The target was a serine/threonine protein kinase from an Acidobacteriota bacterium, possibly a single domain of it.

Target sequence: MIIDQHKDFEINSANLKLIRAFAREAISAAPELESTKDDLVLALAEAAQNVVKHAYNGNASTDKMRVHIKYDNKVFTMELYDKGTPVVPANIKPRKLDDIKAGGLGTFFIGQIMDEVVFKTNREDWVNHLILIKKY

Starting nanobody, numbered sequentially along the chain: EVQLVESGGGLVQAGGSLGLSCSASGLTGIIALSGWYRQAPGKQREFVARIFRSGNTNYADTVKGRFTISRDNAKNTVYLQMNSLKPEDTAVYYCSSYDEDLEEYWGQGTLVTVSS

In silico complex, binder last:
Amino acid sequence: MIIDQHKDFEINSANLKLIRAFAREAISAAPELESTKDDLVLALAEAAQNVVKHAYNGNASTDKMRVHIKYDNKVFTMELYDKGTPVVPANIKPRKLDDIKAGGLGTFFIGQIMDEVVFKTNREDWVNHLILIKKY
Amino acid sequence: EVQLVESGGGLVQAGGSLGLSCSASGLTGIIALSGWYRQAPGKQREFVARIFRSGNTNYADTVKGRFTISRDNAKNTVYLQMNSLKPEDTAVYYCSSYDEDLEEYWGQGTLVTVSS
């Protein structure tokens, strides 16, 4: 396991900078990821923004979200866990390339950057679990 | 604060070429995505081209092979080279950008007129 790091963040849209900084530091442990690092961090930022917007209806909360970054055997994974409202899987689909609008991008960056998106619900301590995968 | 300013618009004959540029000022962060959109009279704004920080590009089907988006990060400038122009390319062209905090910025637009 070249990268295996996790950190919890407050449910607050202002925390994107902290989440990006965590990801950049974690990804730096694998030099072969350097050329795609900026894209991976962008996909994570979009996913984190979606947690606030969709699982918590844009509201701050005393809940924490967990970000878990892994890299092993040429597979890079970013996982997000939250305890918010269960998210409907159909709402996770990437928007069309020409649908960028004010007020949010949905999953546009995720769809452009990541190879696979896996979504799970109904976990014991975590309600939503998003898994973003890129193969190298 | 953040301002995007387009330039390079004008009148051009069908079959001709025109280069647009979009200069950004007042940036406090890194631009993650830049793009060009256009709006012809009486129509909705439509996507033309975009370029990611990584260098990946996307184009609308109507402009593939004729238009090329590029950027110069040192100058915070994005370019759209338009070749083989057609009358249907006549529109006001807008640049847009998103920064790493997913904040969205738009320019005021530059008019491109393609005469037959």

All structures and binding outcomes described here came from computation, and none was measured.

## Mutant 1: L102Y

In the starting design, which served as the first template, L102 of the binder's CDR3 lay against the target's helical residues E46, Q49 and F109. L102Y was, on the prediction, a large loss for binding, and leucine was kept.

The mutant could not be placed on the target with confidence, so its contacts were unknown. A long, rigid phenol ring may have been a poor fit for a space that accommodated the smaller, branched leucine.

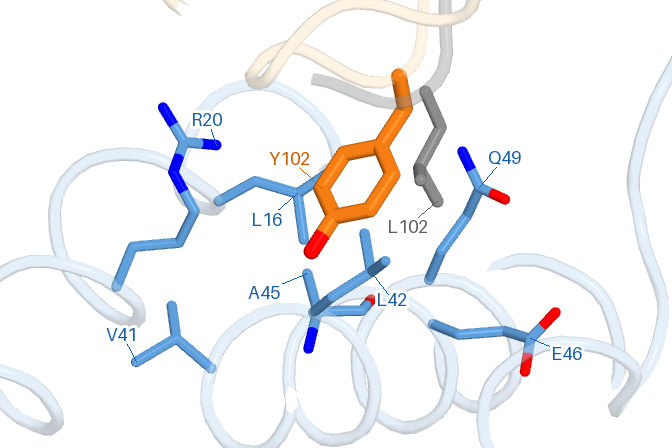
L102Y laid onto the template's pose near target L42, A45, E46 and Q49, with the old side chain gray, the new one orange and target residues blue. Here and below, any dashes link polar atoms that lie close in one sampled model; some don't hold up in repeat predictions, and the text doesn't count them.

## Mutant 2: F52I

F52, in the binder's CDR2, rested against target F108, F109 and Q112. Given F52I, predicted binding dropped, and the template stood.

No reliable pose emerged. Isoleucine is hydrophobic like phenylalanine, but it is shorter and lacks a flat aromatic face, so it probably could not cover the same surface.

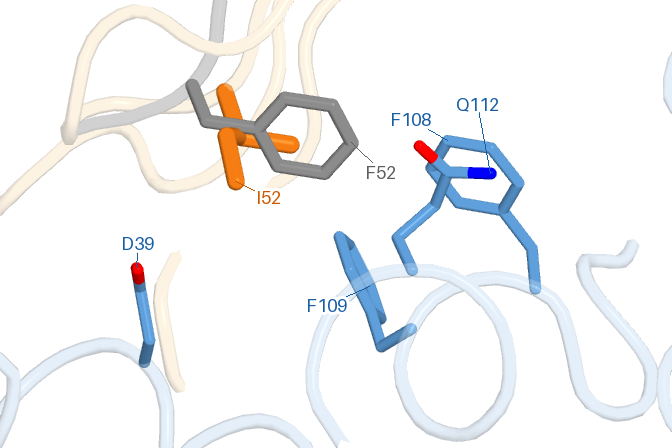
F52I with target D39, F108, F109 and Q112.

## Mutant 3: R53Y

The neighboring binder residue, R53, lay along target D38 and formed a salt bridge with it, although it also came near the like charge of target R24. In the R53Y variant, the modelled association was weaker than in the template, so arginine stayed.

The position of this mutant was also uncertain. A neutral tyrosine would remove both the attraction to D38 and the repulsion from R24, and the result suggested that the attraction mattered more.

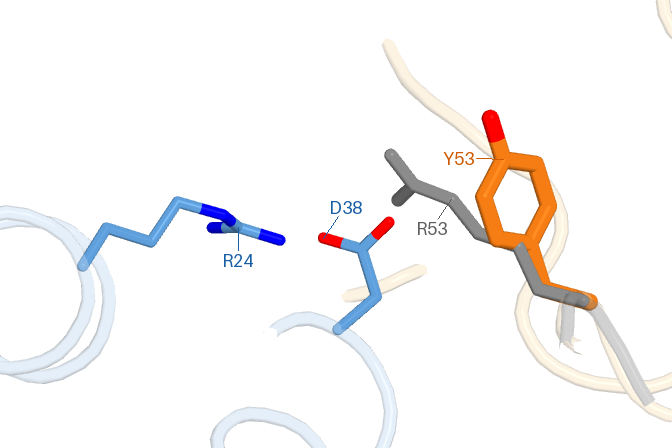
R53Y with target R24 and D38.

## Mutant 4: Y98H + D101E

In the binder's CDR3, Y98 touched target I100 and L105 and hydrogen-bonded to the backbone of K101. Binder D101 contacted target K17 and formed a salt bridge with R20. With Y98H + D101E, the binder was expected to hold the target about as strongly as before, and the pair was not adopted.

H98 gave up the tyrosine's contacts and settled against target F109, while E101 kept the bridge to R20 but left K17. Binder F52 traded target F108 for L42 and I113. The preserved charge pair and the new packing may have offset the losses, though the two mutations could not be judged separately.

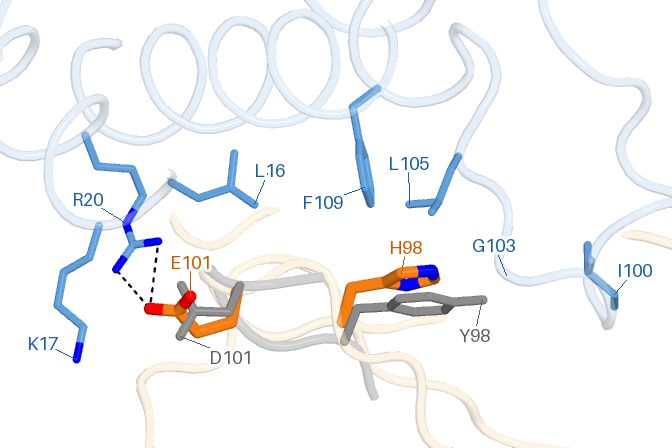
Y98H + D101E with target K17, R20, I100, L105 and F109.

## Mutant 5: I30R + L33V

Both positions belonged to the binder's CDR1, where I30 had no persistent contact with the target and L33 leaned on target F109. I30R + L33V improved predicted binding, and this mutant became the template.

R30 likewise found no steady partner, and V33 still met F109. The larger changes were in CDR2: binder F52 left target F108 and gained D39, L42 and I113, while binder N58 lost its contact with target L97. The smaller valine may have let the binder settle differently against the helices, but the gain could not be assigned to either mutation alone.

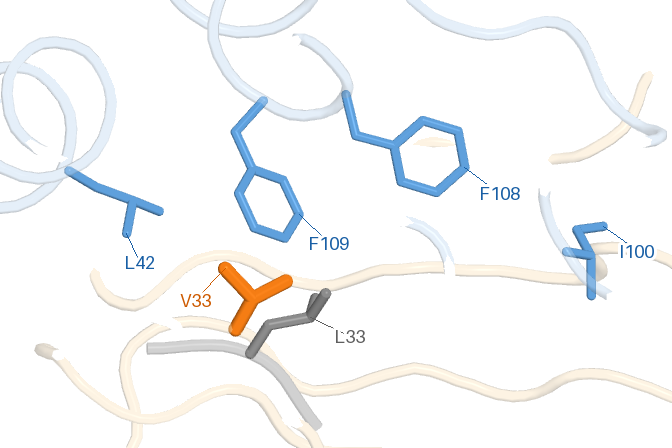
L33V with target L42, I100, F108 and F109.

## Mutant 6: N58Y

In the new template, N58 of the binder's CDR2 only grazed target Q112. N58Y was a computed gain for binding and was carried forward.

The tyrosine lay against Q112 and hydrogen-bonded to its backbone, and binder V33 now reached target L42 as well. A longer side chain, offering both a ring for packing and a hydroxyl for bonding, probably bridged a gap that asparagine could not.

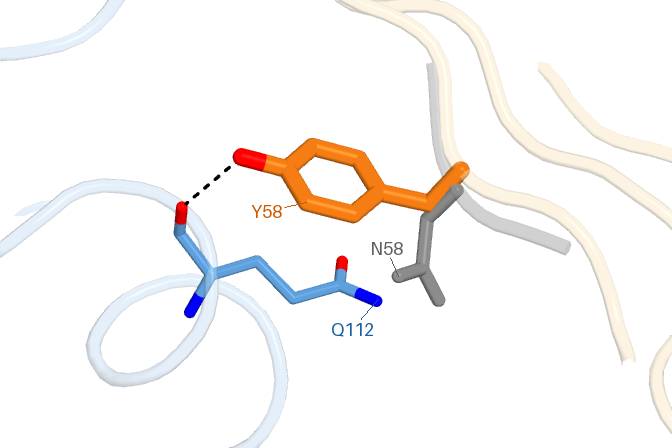
N58Y with target Q112.

## Mutant 7: V33I

Binder V33 now sat against the hydrophobic target residues L42 and F109. Predicted binding fell sharply with V33I, and valine was retained.

Isoleucine touched the same residues, but CDR2 changed around it. Binder S54 lost its backbone hydrogen bond to target D39, N56 gained a hydrogen bond to D39, and Y58 picked up target L97. The extra carbon may have disturbed a close fit, although these exchanges did not by themselves explain so large a loss.

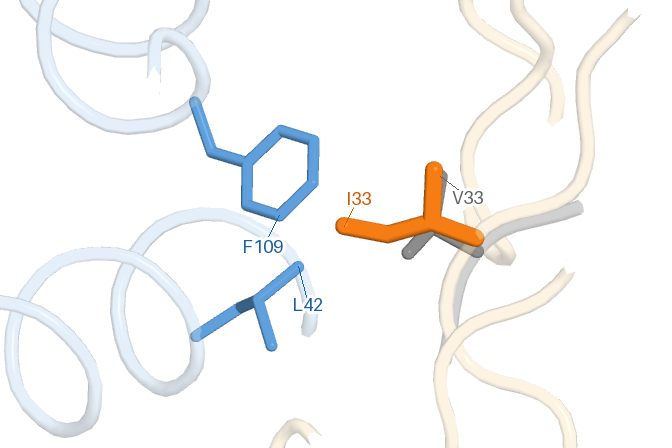
V33I with target L42 and F109.

## Mutant 8: N56L

N56, in the binder's CDR2, made only glancing contact with target D39. In the N56L variant, the predicted interaction was stronger than in the template, which it replaced.

Leucine brushed D39, Q112 and I113 without packing firmly on any of them, and in CDR3 binder Y98 gained a hydrogen bond to target T107. A nonpolar side chain may have suited the edge of the hydrophobic patch near I113, but such light contacts left the reason uncertain.

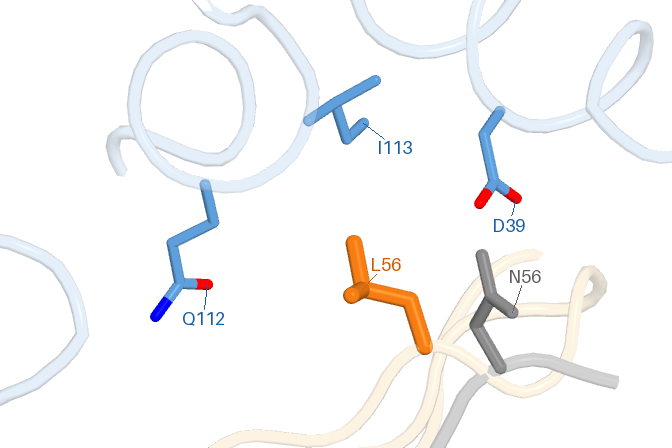
N56L with target D39, Q112 and I113.

## Mutant 9: F52E + D99Y

Binder F52 was by now nestled among target D39, L42, F109, Q112 and I113, whereas D99 in CDR3 scarcely reached target L42. Edited by F52E + D99Y, the binder was expected to bind far less strongly, and both mutations were discarded.

The prediction gave no dependable pose. Glutamate would put a negative charge on a largely hydrophobic surface and next to D39, a plausible cause of the loss. A contribution from the bulky Y99 could not be excluded.

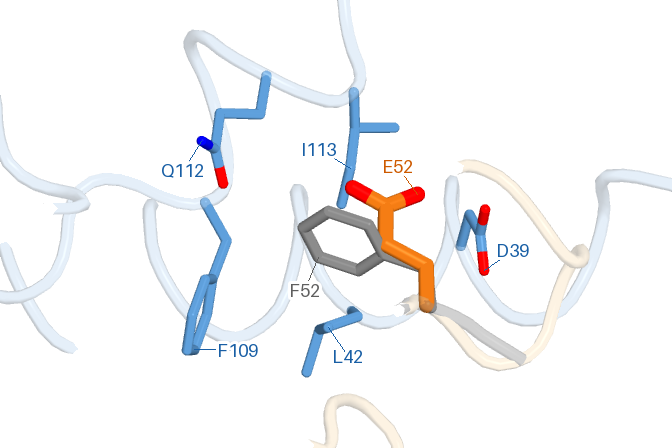
F52E laid onto the template's pose, with target D39, L42, F109, Q112 and I113.

## Mutant 10: A32G + E103D

A32, in the binder's CDR1, rested on target L42, and E103 in CDR3 had no lasting contact. A32G + E103D had essentially no effect on predicted binding, so the template was unchanged.

Without the methyl group, G32 kept only a faint contact with L42, and D103 remained unengaged. Binder R30 formed a salt bridge with target D38 and approached R24, while binder R53 was no longer close to R24. Either the methyl contributed little or the rearranged charges made up for it.

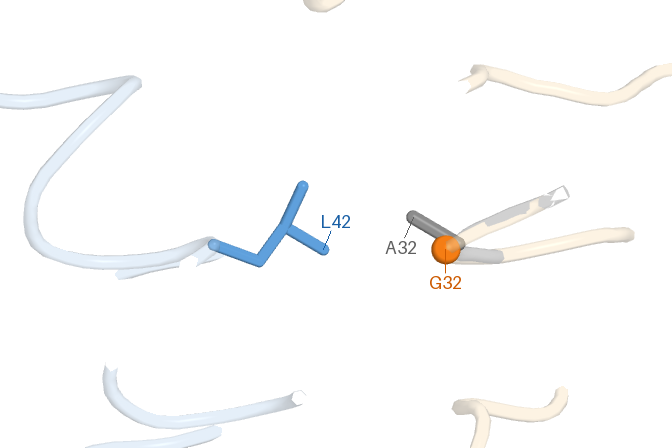
A32G with target L42.

## Mutant 11: F52L + L56F

This pair exchanged two side chains within the binder's CDR2, where F52 spanned target D39, L42, F109, Q112 and I113, and L56 skimmed D39, Q112 and I113. F52L + L56F amounted to a large predicted loss for binding and was not kept.

L52 held on to D39 and I113 but lost L42, F109 and Q112. F56 lay against target T36 instead, and the hydrogen bond from binder Y98 to target T107 disappeared. The ring thus did not recover its former partners from the new position. Although neither mutation was isolated, the result agreed with F52I in suggesting that an aliphatic side chain was a poor substitute at 52.

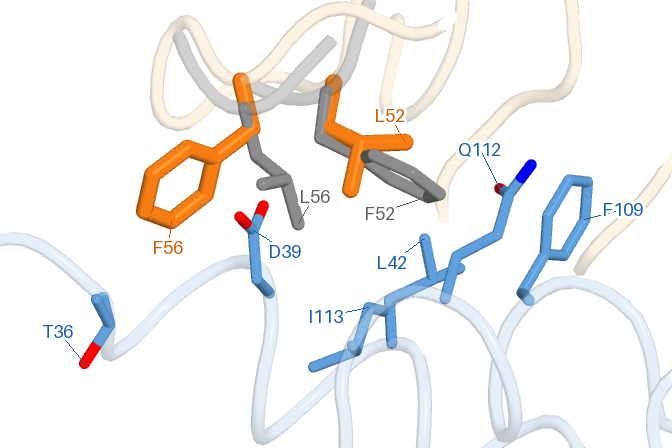
F52L + L56F with target T36, D39, L42, F109, Q112 and I113.

## Mutant 12: V33L + Y58N

These mutations restored two starting residues, removing binder V33 from target L42 and F109 and binder Y58 from its packing and hydrogen bond at target Q112. Given V33L + Y58N, computed binding dropped steeply, and the template was retained.

The mutant had no well-defined placement. The loss was consistent with the single mutants, in which tyrosine had outperformed asparagine at 58 and a larger residue had been disfavored at 33, but the share due to each reversion was unknown.

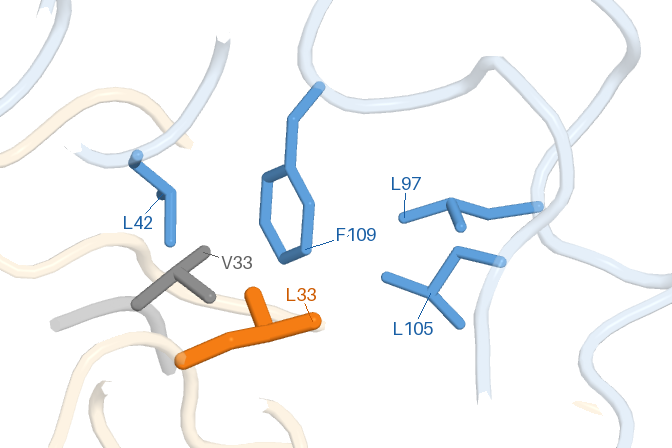
V33L with target L42, L97, L105 and F109.

## Mutant 13: L102K

In the current template, binder L102 fitted among target L42, A45, E46, Q49 and F109. The L102K variant was predicted to bind more weakly than the template and was set aside.

Lysine formed a salt bridge with E46 and still touched Q49, but lost L42, A45 and F109. Binder V33 also left target L42, Y98 moved its hydrogen bond from target T107 to E46, and R30 paired with target D38. The added charge pairs apparently did not repay the lost hydrophobic packing.

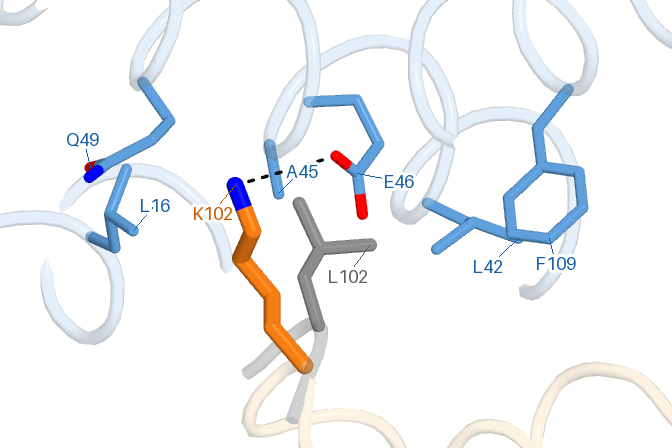
L102K with target L16, L42, A45, E46, Q49 and F109.

## Mutant 14: T57A

T57, in the binder's CDR2, made no regular contact with the target. With T57A, the binder was expected to bind about as strongly, and threonine was left in place.

Alanine made no steady contact either, which probably explained the tolerance. The hydrogen bond from binder Y98 to target T107 and the contact of binder L102 with target L42 both lapsed, suggesting that neither was essential.

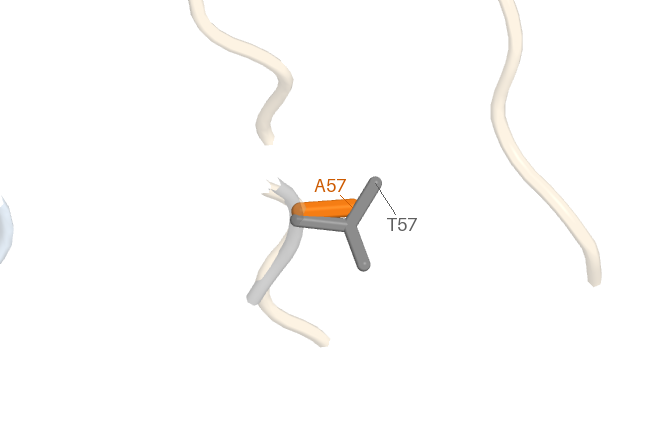
T57A, with no target residue close enough to be drawn.

## Mutant 15: L102T

This mutation again replaced the binder's CDR3 leucine, which contacted target L42, A45, E46, Q49 and F109. L102T greatly weakened predicted binding and was not adopted.

Threonine reached only A45, and binder Y98 again switched its hydrogen bond from target T107 to E46. The short, polar side chain probably left the site underfilled. Together with the tyrosine and lysine mutants, it pointed to a preference for a medium-sized hydrophobic residue.

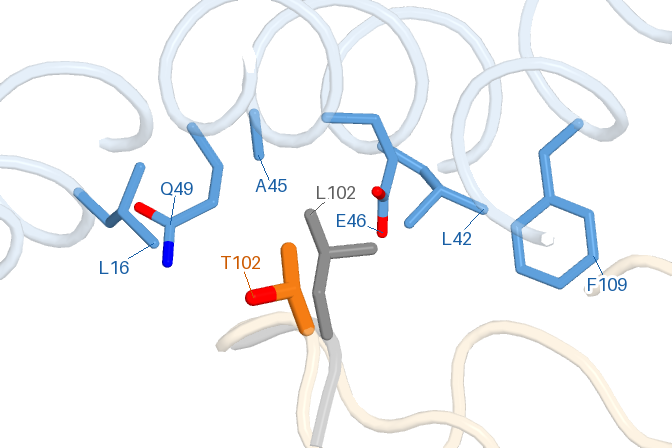
L102T with target L16, L42, A45, E46, Q49 and F109.

## The resulting design

The best design was mutant 8, which carried I30R + L33V + N56L + N58Y. It had a confidently modelled interface and was predicted to bind far better than the starting nanobody.

Final sequence: EVQLVESGGGLVQAGGSLGLSCSASGLTGRIAVSGWYRQAPGKQREFVARIFRSGLTYYADTVKGRFTISRDNAKNTVYLQMNSLKPEDTAVYYCSSYDEDLEEYWGQGTLVTVSS

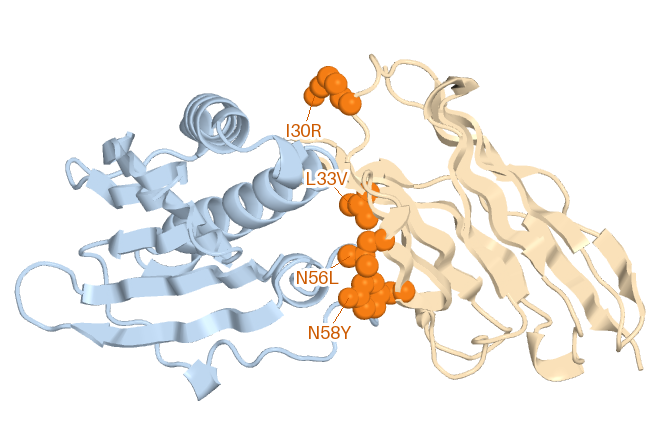
The whole final complex, with the target pale blue, the binder pale orange and the side chains that differ from the start as orange spheres.

Against this target, the predictions favored close packing on the helical surface around L42, F109 and I113. The binder supplied it with an aromatic phenylalanine at 52, a leucine at 102 and a compact valine at 33. Tyrosine at 58 added packing and a backbone hydrogen bond at target Q112, and leucine was preferred to asparagine at 56. Polar partners complemented this core: binder R53 paired with target D38, S54 hydrogen-bonded to D39, and the acidic E100 and D101 paired with R24 and R20, respectively.

The predictions disfavored giving up the ring at binder position 52, enlarging 33, replacing the positive charge at 53 with tyrosine, and making 102 bulky, charged or small and polar. Substitutions at 57, and in pairs at 98 and 101 or at 32 and 103, were tolerated but brought no predicted gain.